Q: The target is a PAS domain-containing protein from Gammaproteobacteria, and the binder is an antibody Fv with a heavy chain (HC) and a light chain (LC), each numbered sequentially.

Target: MLFGRKSRAVESAAKDEDLAWRLDAIGQNVATIRFTPDGQILSANPLFLAAVGYSADELVGKHHRIFCDEDYQASAAYVRFWKELASGTPQRGVFKRLRRDGTPVWLEATYFPVKNAEGAVVEVQKIAA

Starting design: VH: DVQLQESGPSLVKPSQTLSLTCSVTGDSMSSRKQSWIRKFPGNRLEYMGFVNPNDYTNYNPSLKSRISITRDTSKNQYYLDLNSVTTEDTATYYCANGSGSYWGQGTLVTVSA VL: DIVLTQSPATLSVTPGNSVSLSCRASQSIFYAVHWYQQKSHESPRLLIKYADNLHSGIPSRFSGSGSGTDFTLSINSVETEDFGMYFCQQDFSSFSTFGGGTKLEIK

Computed backbone of the complex, before any changes:
């Protein structure tokens, strides 16, 4: 045990642990899902899985279009939705999405780009209620 | 070019099962939700239900005890079975894709003794 | 069940004039309303998806508006081929319903 003073390594580890607690609290209270910039599903938390009726194994590697009705996923608006996210523009609103059983779920949500240190979009995070 | 066509009997007796087939050409049904809708005399439309690509079904609650929607993706066909029909089931029956952008021509089914 | 009430039941119009058709939902359905045209002896034809998105191949004289409970289909400068039945549909809930329809007829 360090004698109570915080070194740079100890302070960095404490910050990392604090971020983990905050992220866990968020994940326990809102539905979340992560995407590549072009819409491939990276991961989803249990609240999101429950809302859409999929298991995690069914989602990873699939595209966001599986949650969308057929007309929308084929539309120019859908292409633009992902182009804007990939270019750094958030998207927010109330979205009709489809559960695995084809019934609708309505998600009030924000999709926001996650940028790296160079400012390039590397992920899209969705938070939904 | 996507086309849907209903086929089946035009006359069914009360208490029998109404069975219709929807044949789809120009598209694969394995990735599409497919619906059945009927139009009563007097121009009232009723959504009957759907089957989705994962083989889940969702039925109109008023029909839930009598209706079955199934599919055979190898034949590109969807099926409607409506049990225990009465004269109140006389209608034009349509199949349609889930978005409503493609409809069959409709088939009139009369339920009469 | 979500009830869609269409008004008027019949609307008489002289070609060249503009009209608006109403669809009112018994509860908020956000933007989950679609509009169809059906002429005699034809299948329904999709006009508008999600309140205001004009479907491919539909003339620009058709437009949709509204959100929540009140929705409108507008036809600017009605043409003779526009006469027929018009229906709204909701797919907000797990169980879809249609309105009772508006008949658009020549004055």
């Amino acid at each position: 045990m360090l004698f109570g003073r915080k070194s740079r390594a100890v302070e960095s580890a404490a910050k990392d642990e604090d971020l983990a607690w905050r992220l866990d609290a968020i994940g326990q209270n809102v539905a979340t899902i992560r995407f590549t910039p072009d819409g491939q599903i990276l991961s989803a938390n249990p609240l999101f899985l429950a809302a859409v009726g999929y298991s995690a194994d069914e989602l990873v590697g699939k595209h966001h279009r599986i949650f969308c009705d057929e007309d929308y996923q084929a539309s120019a608006a859908y292409v633009r939705f992902w182009k804007e996210l990939a270019s750094g523009t958030p998207q927010r609103g109330v979205f009709k999405r489809l559960r695995r059983d084809g019934t609708p779920v309505w998600l009030e949500a924000t999709y926001f780009p996650v940028k790296n240190a160079e400012g390039a979009v590397v992920e899209v995070q969705k938070i939904a209620a | 070019d996507v086309q849907l066509q209903e086929s089946g009997p035009s006359l069914v007796k009360p208490s029998q099962t109404l069975s219709l087939t929807c044949s789809v050409t120009g598209d694969s049904m394995s990735s599409r939700k497919q619906s059945w809708i009927r139009k009563f005399p007097g121009n009232r439309l009723e959504y009957m239900g759907f089957v989705n690509p994962n083989d889940y079904t969702n039925y109109n609650p008023s029909l839930k005890s009598r209706i079955s929607i199934t599919r055979d993706t190898s034949k590109n066909q969807y099926y409607l079975d409506l049990n225990s029909v009465t004269t109140e089931d006389t209608a034009t029956y349509y199949c349609a894709n889930g978005s409503g952008s493609y409809w069959g021509q409709g088939t009139l089914v009369t339920v009469s003794a | 069940d979500i009830v869609l009430t269409q008004s008027p039941a019949t609307l008489s119009v002289t070609p060249g004039n503009s009209v608006s058709l109403s669809c009112r939902a018994s509860q908020s359905i956000f933007y989950a309303v679609h509009w169809y045209q059906q002429k005699s002896h034809e299948s329904p034809r999709l006009l508008i998806k999600y309140a205001d998105n004009l479907h491919s191949g539909i003339p620009s004289r058709f437009s949709g508006s509204g959100s929540g409970t009140d929705f409108t289909l507008s036809i600017n400068s009605v043409e003779t081929e526009d006469f027929g039945m018009y229906f709204c549909q909701q797919d907000f809930s797990s169980f879809s319903t249609f309105g009772g329809g508006t008949k658009l007829e020549i004055k």

How does the antibody sit?

A: Every structure and outcome here is computed, and none rests on measurement. HC R32, K33 and S99 meet the target's acidic E70 and D71. HC F50, N52, N54 and Y56 line the target loop from R100 to G102. LC F30, Y31, A32 and F92 gather around target W106, while LC Y50 and D91 engage target K96.

Q: What happens with HC N52H and LC Y31E?

A: The modelled interface deteriorates sharply, and no reliable pose emerges. In the starting design, HC N52 hydrogen-bonds to the backbone of target R100, and LC Y31 bonds to the backbone of target V94 while lying against W106. Histidine may fit the loop poorly, and glutamate is a poor replacement for an aromatic ring, but their effects cannot be separated.

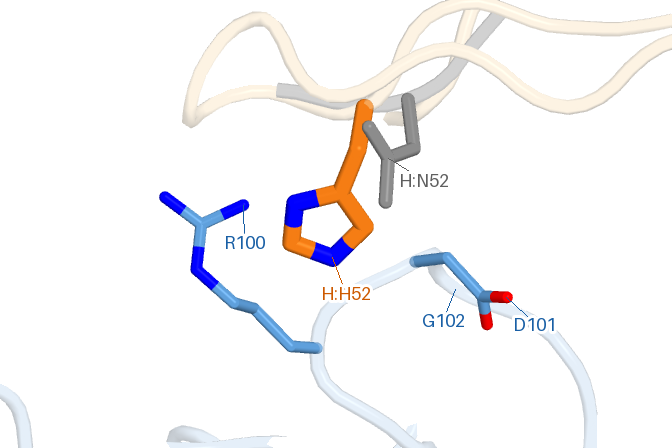
HC N52H near target R100, D101 and G102, with the old side chain gray, the new one orange and target residues blue. Dashes in these pictures mark polar contacts in a single prediction; some don't hold up in repeat predictions, and the text doesn't count them.

Q: And LC D91S with LC S94G?

A: This candidate is predicted to bind far more weakly, with no dependable placement. Serine lacks the charge for LC D91's salt bridge to target K96, and glycine removes the side chain resting on target T103. Either loss could matter.

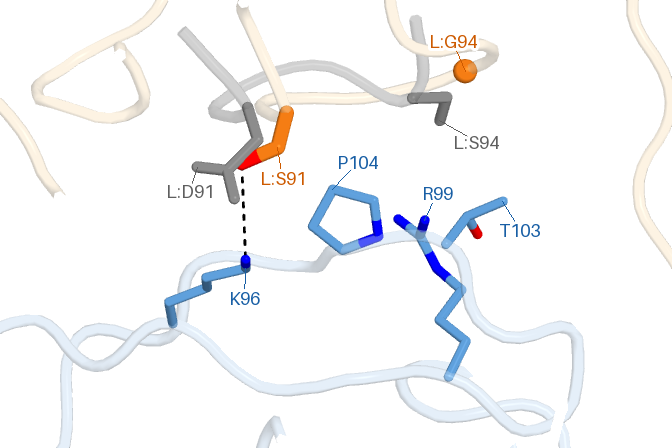
LC D91S and S94G beside target K96, R99, T103 and P104.

Q: How do HC N52G and HC S99R fare?

A: Computed binding drops steeply, leaving the pose uncertain. Glycine cannot supply the side-chain hydrogen bond to the target R100 backbone. Arginine might seem to suit target D71, but it is much longer than the serine bonded there and may not fit.

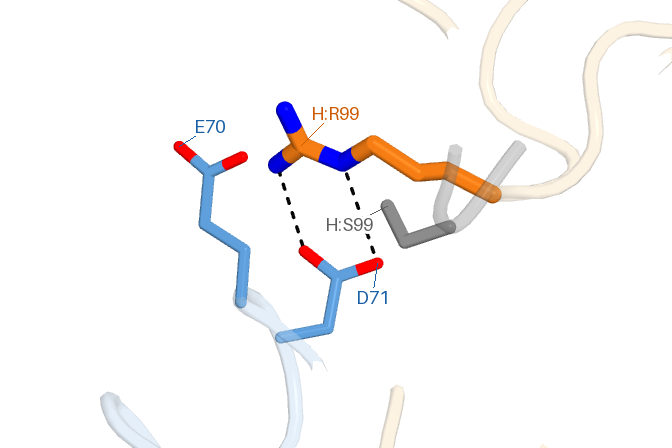
HC S99R with target E70 and D71.

Q: What about HC G98K and LC S94Q?

A: The pair is predicted to be strongly deleterious, and the model finds no convincing complex. HC G98 only grazes target E70, and LC S94 rests on target T103. Both substitutions add bulk, so crowding is plausible, as is strain from replacing a loop glycine.

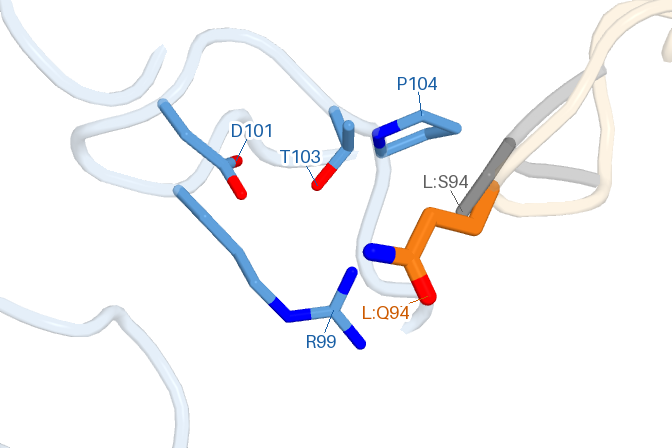
LC S94Q near target R99, D101, T103 and P104.

Q: What comes of HC Y56I and LC F30I?

A: The candidate is predicted to bind more tightly and becomes the running best. HC I56 loses the tyrosine's hydrogen bond to target R100 but still lies against R100 and D101. LC I30 keeps contact with target W106 and lets go of V94. Compact, branched side chains seem adequate at both sites, though these contacts do not explain the gain.

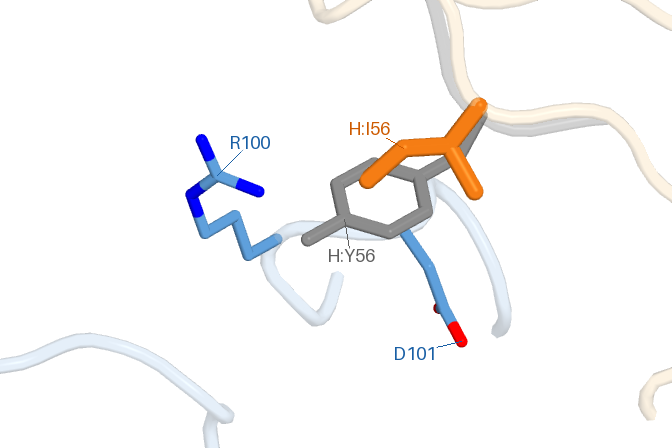
HC Y56I beside target R100 and D101.

Q: From there, what do HC F50Y and HC I56V do?

A: They are predicted to be neutral, so the running best stands. The new hydroxyl of HC Y50 bonds to the backbone of target D101, G102 and T103. The shorter HC V56 retains target D101 but loses R100, which HC N54 now leans on, and HC S99 loses its bond to target D71. Gains and losses may cancel.

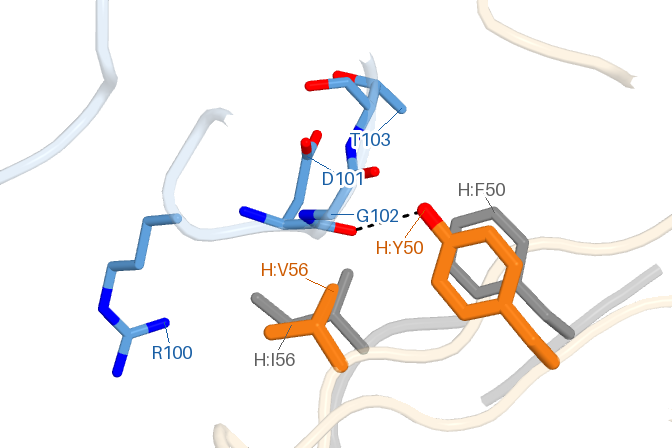
HC F50Y and I56V with target R100, D101, G102 and T103.

Q: And HC M29I with HC N52T?

A: Computed binding goes down. Neither side chain at HC 29 makes lasting contact with the target. In the running best, HC N52 bonds to the backbone of target R100 and D101, whereas threonine merely brushes D101 and G102. HC N54 also loses its bond to target R100. Threonine probably lacks the reach, although an indirect effect of HC M29I remains possible.

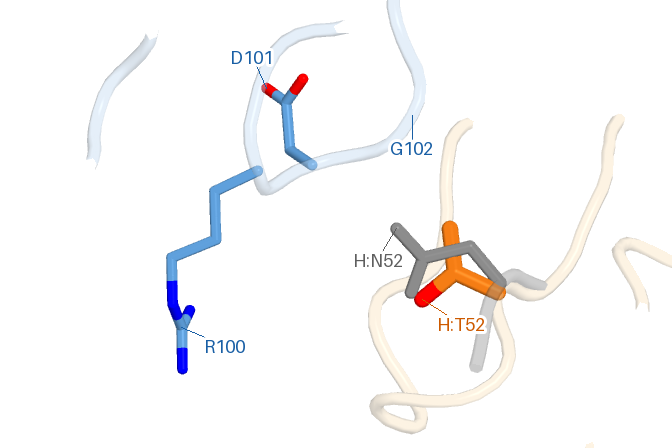
HC N52T near target R100, D101 and G102.

Q: How about HC K33R and HC N54F?

A: The modelled interface improves, and both are carried into the running best. HC R33 keeps the lysine's backbone hydrogen bond to target E70 and adds salt bridges to D69 and E70, packing against L98 and G102, and a bond to the G102 backbone. Arginine's broad, charged tip can serve several partners at once.

HC F54 trades a hydrogen bond to the target R100 backbone for packing against target Y54 and R100. Elsewhere, HC S101 gains a bond to target D71, HC R32 loses its salt bridge, HC I56 leaves target R100, and LC D91 sits near the like-charged target D69. Either substitution could account for the gain.

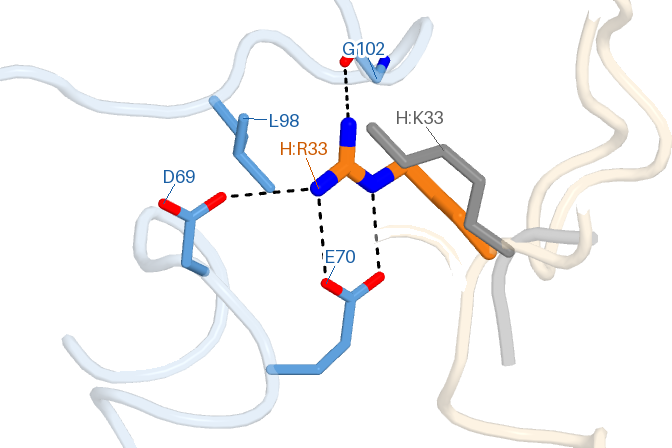
HC K33R among target D69, E70, L98 and G102.

Q: What follows from HC S99D and LC A32Y?

A: Predicted binding is far worse, with no trustworthy pose. Aspartate puts a negative charge where serine bonded to target D71, inviting repulsion. Tyrosine may also overfill the space where LC A32 meets target W106.

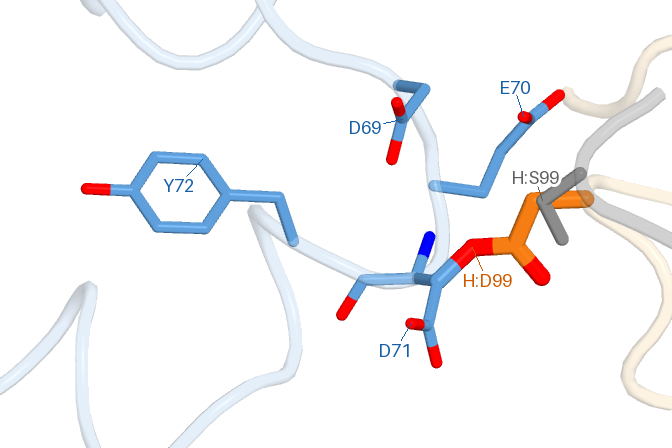
HC S99D beside target D69, E70, D71 and Y72.

Q: And LC I30R with LC D91S?

A: Computed binding falls a long way, and the antibody shifts. LC R30 still lies against target W106, but LC S91 only skims target T103 and P104, with no salt bridge to K96. HC R33 loses its links to target D69, L98 and the G102 backbone, which new packing by HC F50 and F54 apparently cannot offset. The charge at LC 91 may help set the orientation.

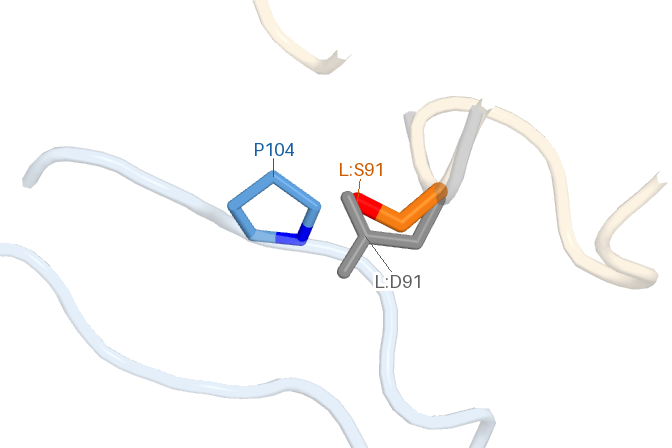
LC D91S near target P104, with the old binder laid onto the new pose.

Q: What do HC N52R and HC F54M bring?

A: A large deterioration of the modelled interface. HC R52 abandons the target R100 backbone for a salt bridge to E70, while HC R33 loses its own bridge to E70 and its links to L98 and the G102 backbone. The arginines may be competing. HC M54 makes no lasting contact where phenylalanine lay against target Y54 and R100.

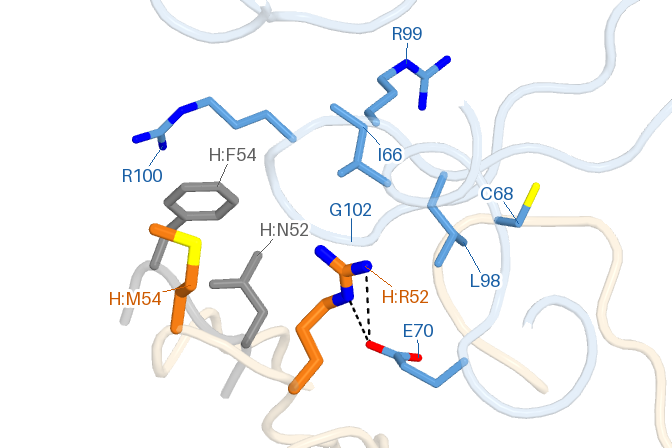
HC N52R and F54M with target I66, C68, E70, L98, R99, R100 and G102.

Q: How does LC D91N do with LC F92E?

A: It is predicted to bind much more weakly, in a displaced pose. LC N91 bonds to the target G102 backbone instead of pairing with K96. LC F92 had both packed against target W106 and bonded to it through the backbone; glutamate only grazes T103. HC R33 loses both salt bridges. Removing a charged partner and an aromatic one together probably unseats the light chain.

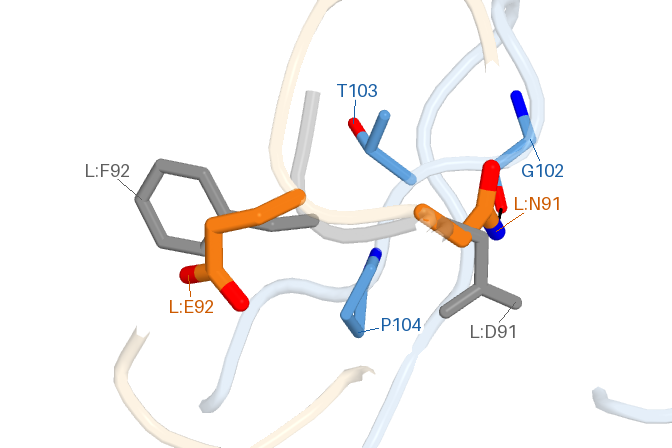
LC D91N and F92E near target G102, T103 and P104, with the old binder laid onto the new pose.

Q: What about HC S101L and LC D91K?

A: Computed binding is about level, and neither is kept. LC K91 gives up the salt bridge to target K96 and its closeness to the like-charged D69, gaining a bridge to D71 and a backbone hydrogen bond to K96. HC L101 replaces a bond to target D71 with packing against E70 and D71. HC S99, LC H34 and LC K49 gain hydrogen bonds, but HC R33 loses several contacts. Reversing the charge seems tolerable here because lysine finds another partner.

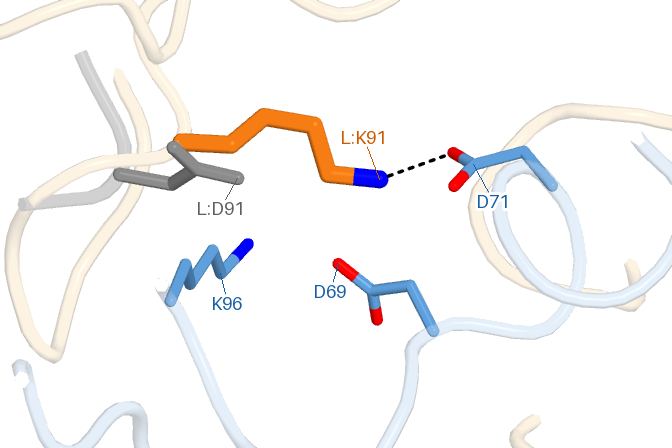
LC D91K with target D69, D71 and K96.

Q: And HC N52H with HC I56L?

A: These are predicted to be highly deleterious, with no credible pose. Histidine again displaces the asparagine bonded to the target R100 backbone, and leucine changes the shape resting on target D101. Every earlier candidate altered at HC 52 also loses ground, which makes histidine the likelier cause without clearing leucine.

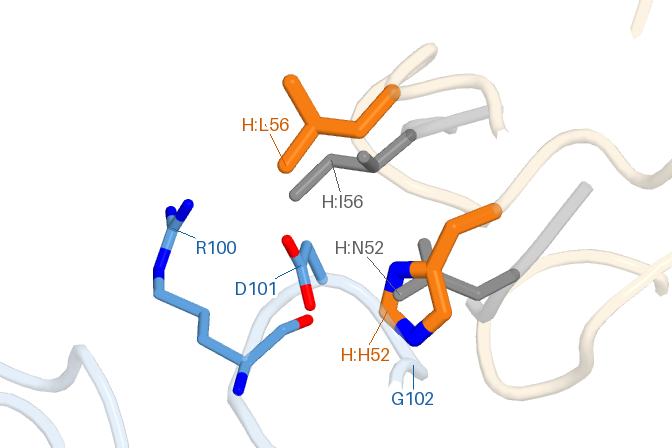
HC N52H and I56L beside target R100, D101 and G102.

Q: What happens with LC I30V and LC F92E?

A: The candidate is predicted to bind far worse, and its placement is unresolved. Both original side chains lie against target W106. Valine shortens one, and glutamate swaps the other's ring for a charge, probably leaving the tryptophan poorly covered.

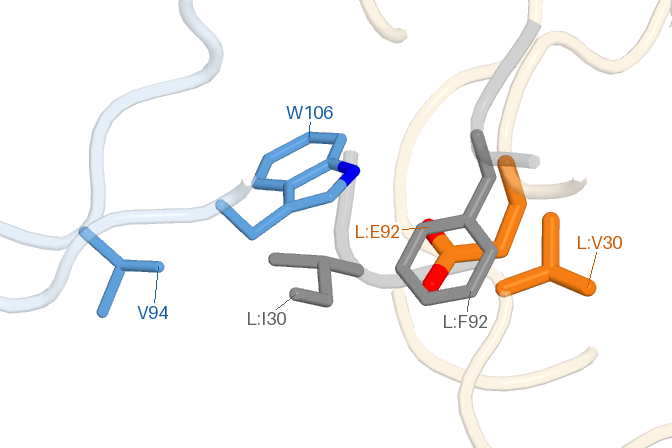
LC F92E and I30V near target V94 and W106, with the variant laid onto the earlier design's pose.

Q: How do HC P53Q and HC S99T fare?

A: Computed binding goes up, making this the running best. HC 53 has no lasting target contact before or after. HC T99 loses serine's hydrogen bond to target D71 but packs against D69, E70 and D71. HC R32 gains bonds to the backbone of target R65 and C68, while HC R33 loses its links to E70. Threonine may fill the space better without adding charge, though removing the proline could also help by relaxing its loop.

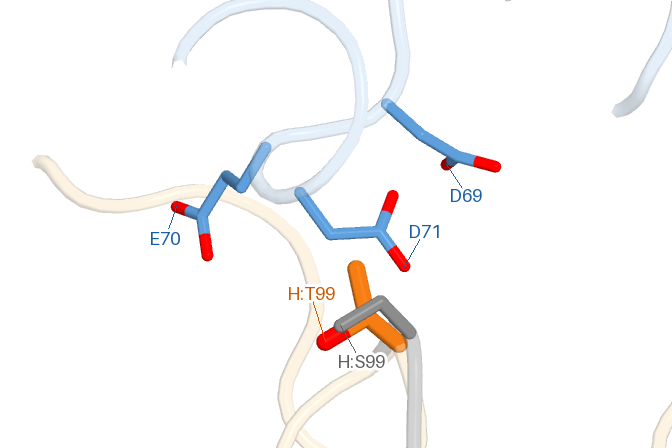
HC S99T against target D69, E70 and D71.

Q: Which design is best overall?

A: That last one, which carries HC K33R, P53Q, N54F, Y56I and S99T with LC F30I. It is predicted to bind far better than the start, with a confidently modelled interface.

Final design: VH: DVQLQESGPSLVKPSQTLSLTCSVTGDSMSSRRQSWIRKFPGNRLEYMGFVNQFDITNYNPSLKSRISITRDTSKNQYYLDLNSVTTEDTATYYCANGTGSYWGQGTLVTVSA VL: DIVLTQSPATLSVTPGNSVSLSCRASQSIIYAVHWYQQKSHESPRLLIKYADNLHSGIPSRFSGSGSGTDFTLSINSVETEDFGMYFCQQDFSSFSTFGGGTKLEIK

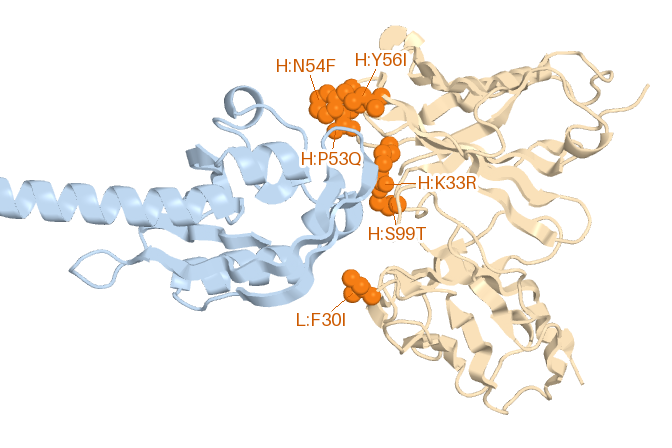
The whole final complex, with the target pale blue, the binder pale orange and side chains that differ from the start as orange spheres.

Q: What does this target want from a binder?

A: Along the target's R65 to D71 stretch, the predictions favor arginines at HC 32 and 33, LC K49 facing D71, and a small uncharged residue such as threonine at HC 99. At the target's R100 loop, they favor asparagine at HC 52, flanked by aromatic rings at HC 50 and 54 and a branched side chain at HC 56. Target W106 is best surrounded by LC I30, Y31, A32 and F92. Target K96 pairs with LC Y50 and D91, although lysine at LC 91 is tolerated alongside HC S101L.

The predictions disfavor replacing HC N52, charging HC 99, neutralizing LC 91, and putting glutamate in place of the rings beside target W106. Because the substitutions come in pairs, each preference is an inference, and those seen repeatedly are the firmest.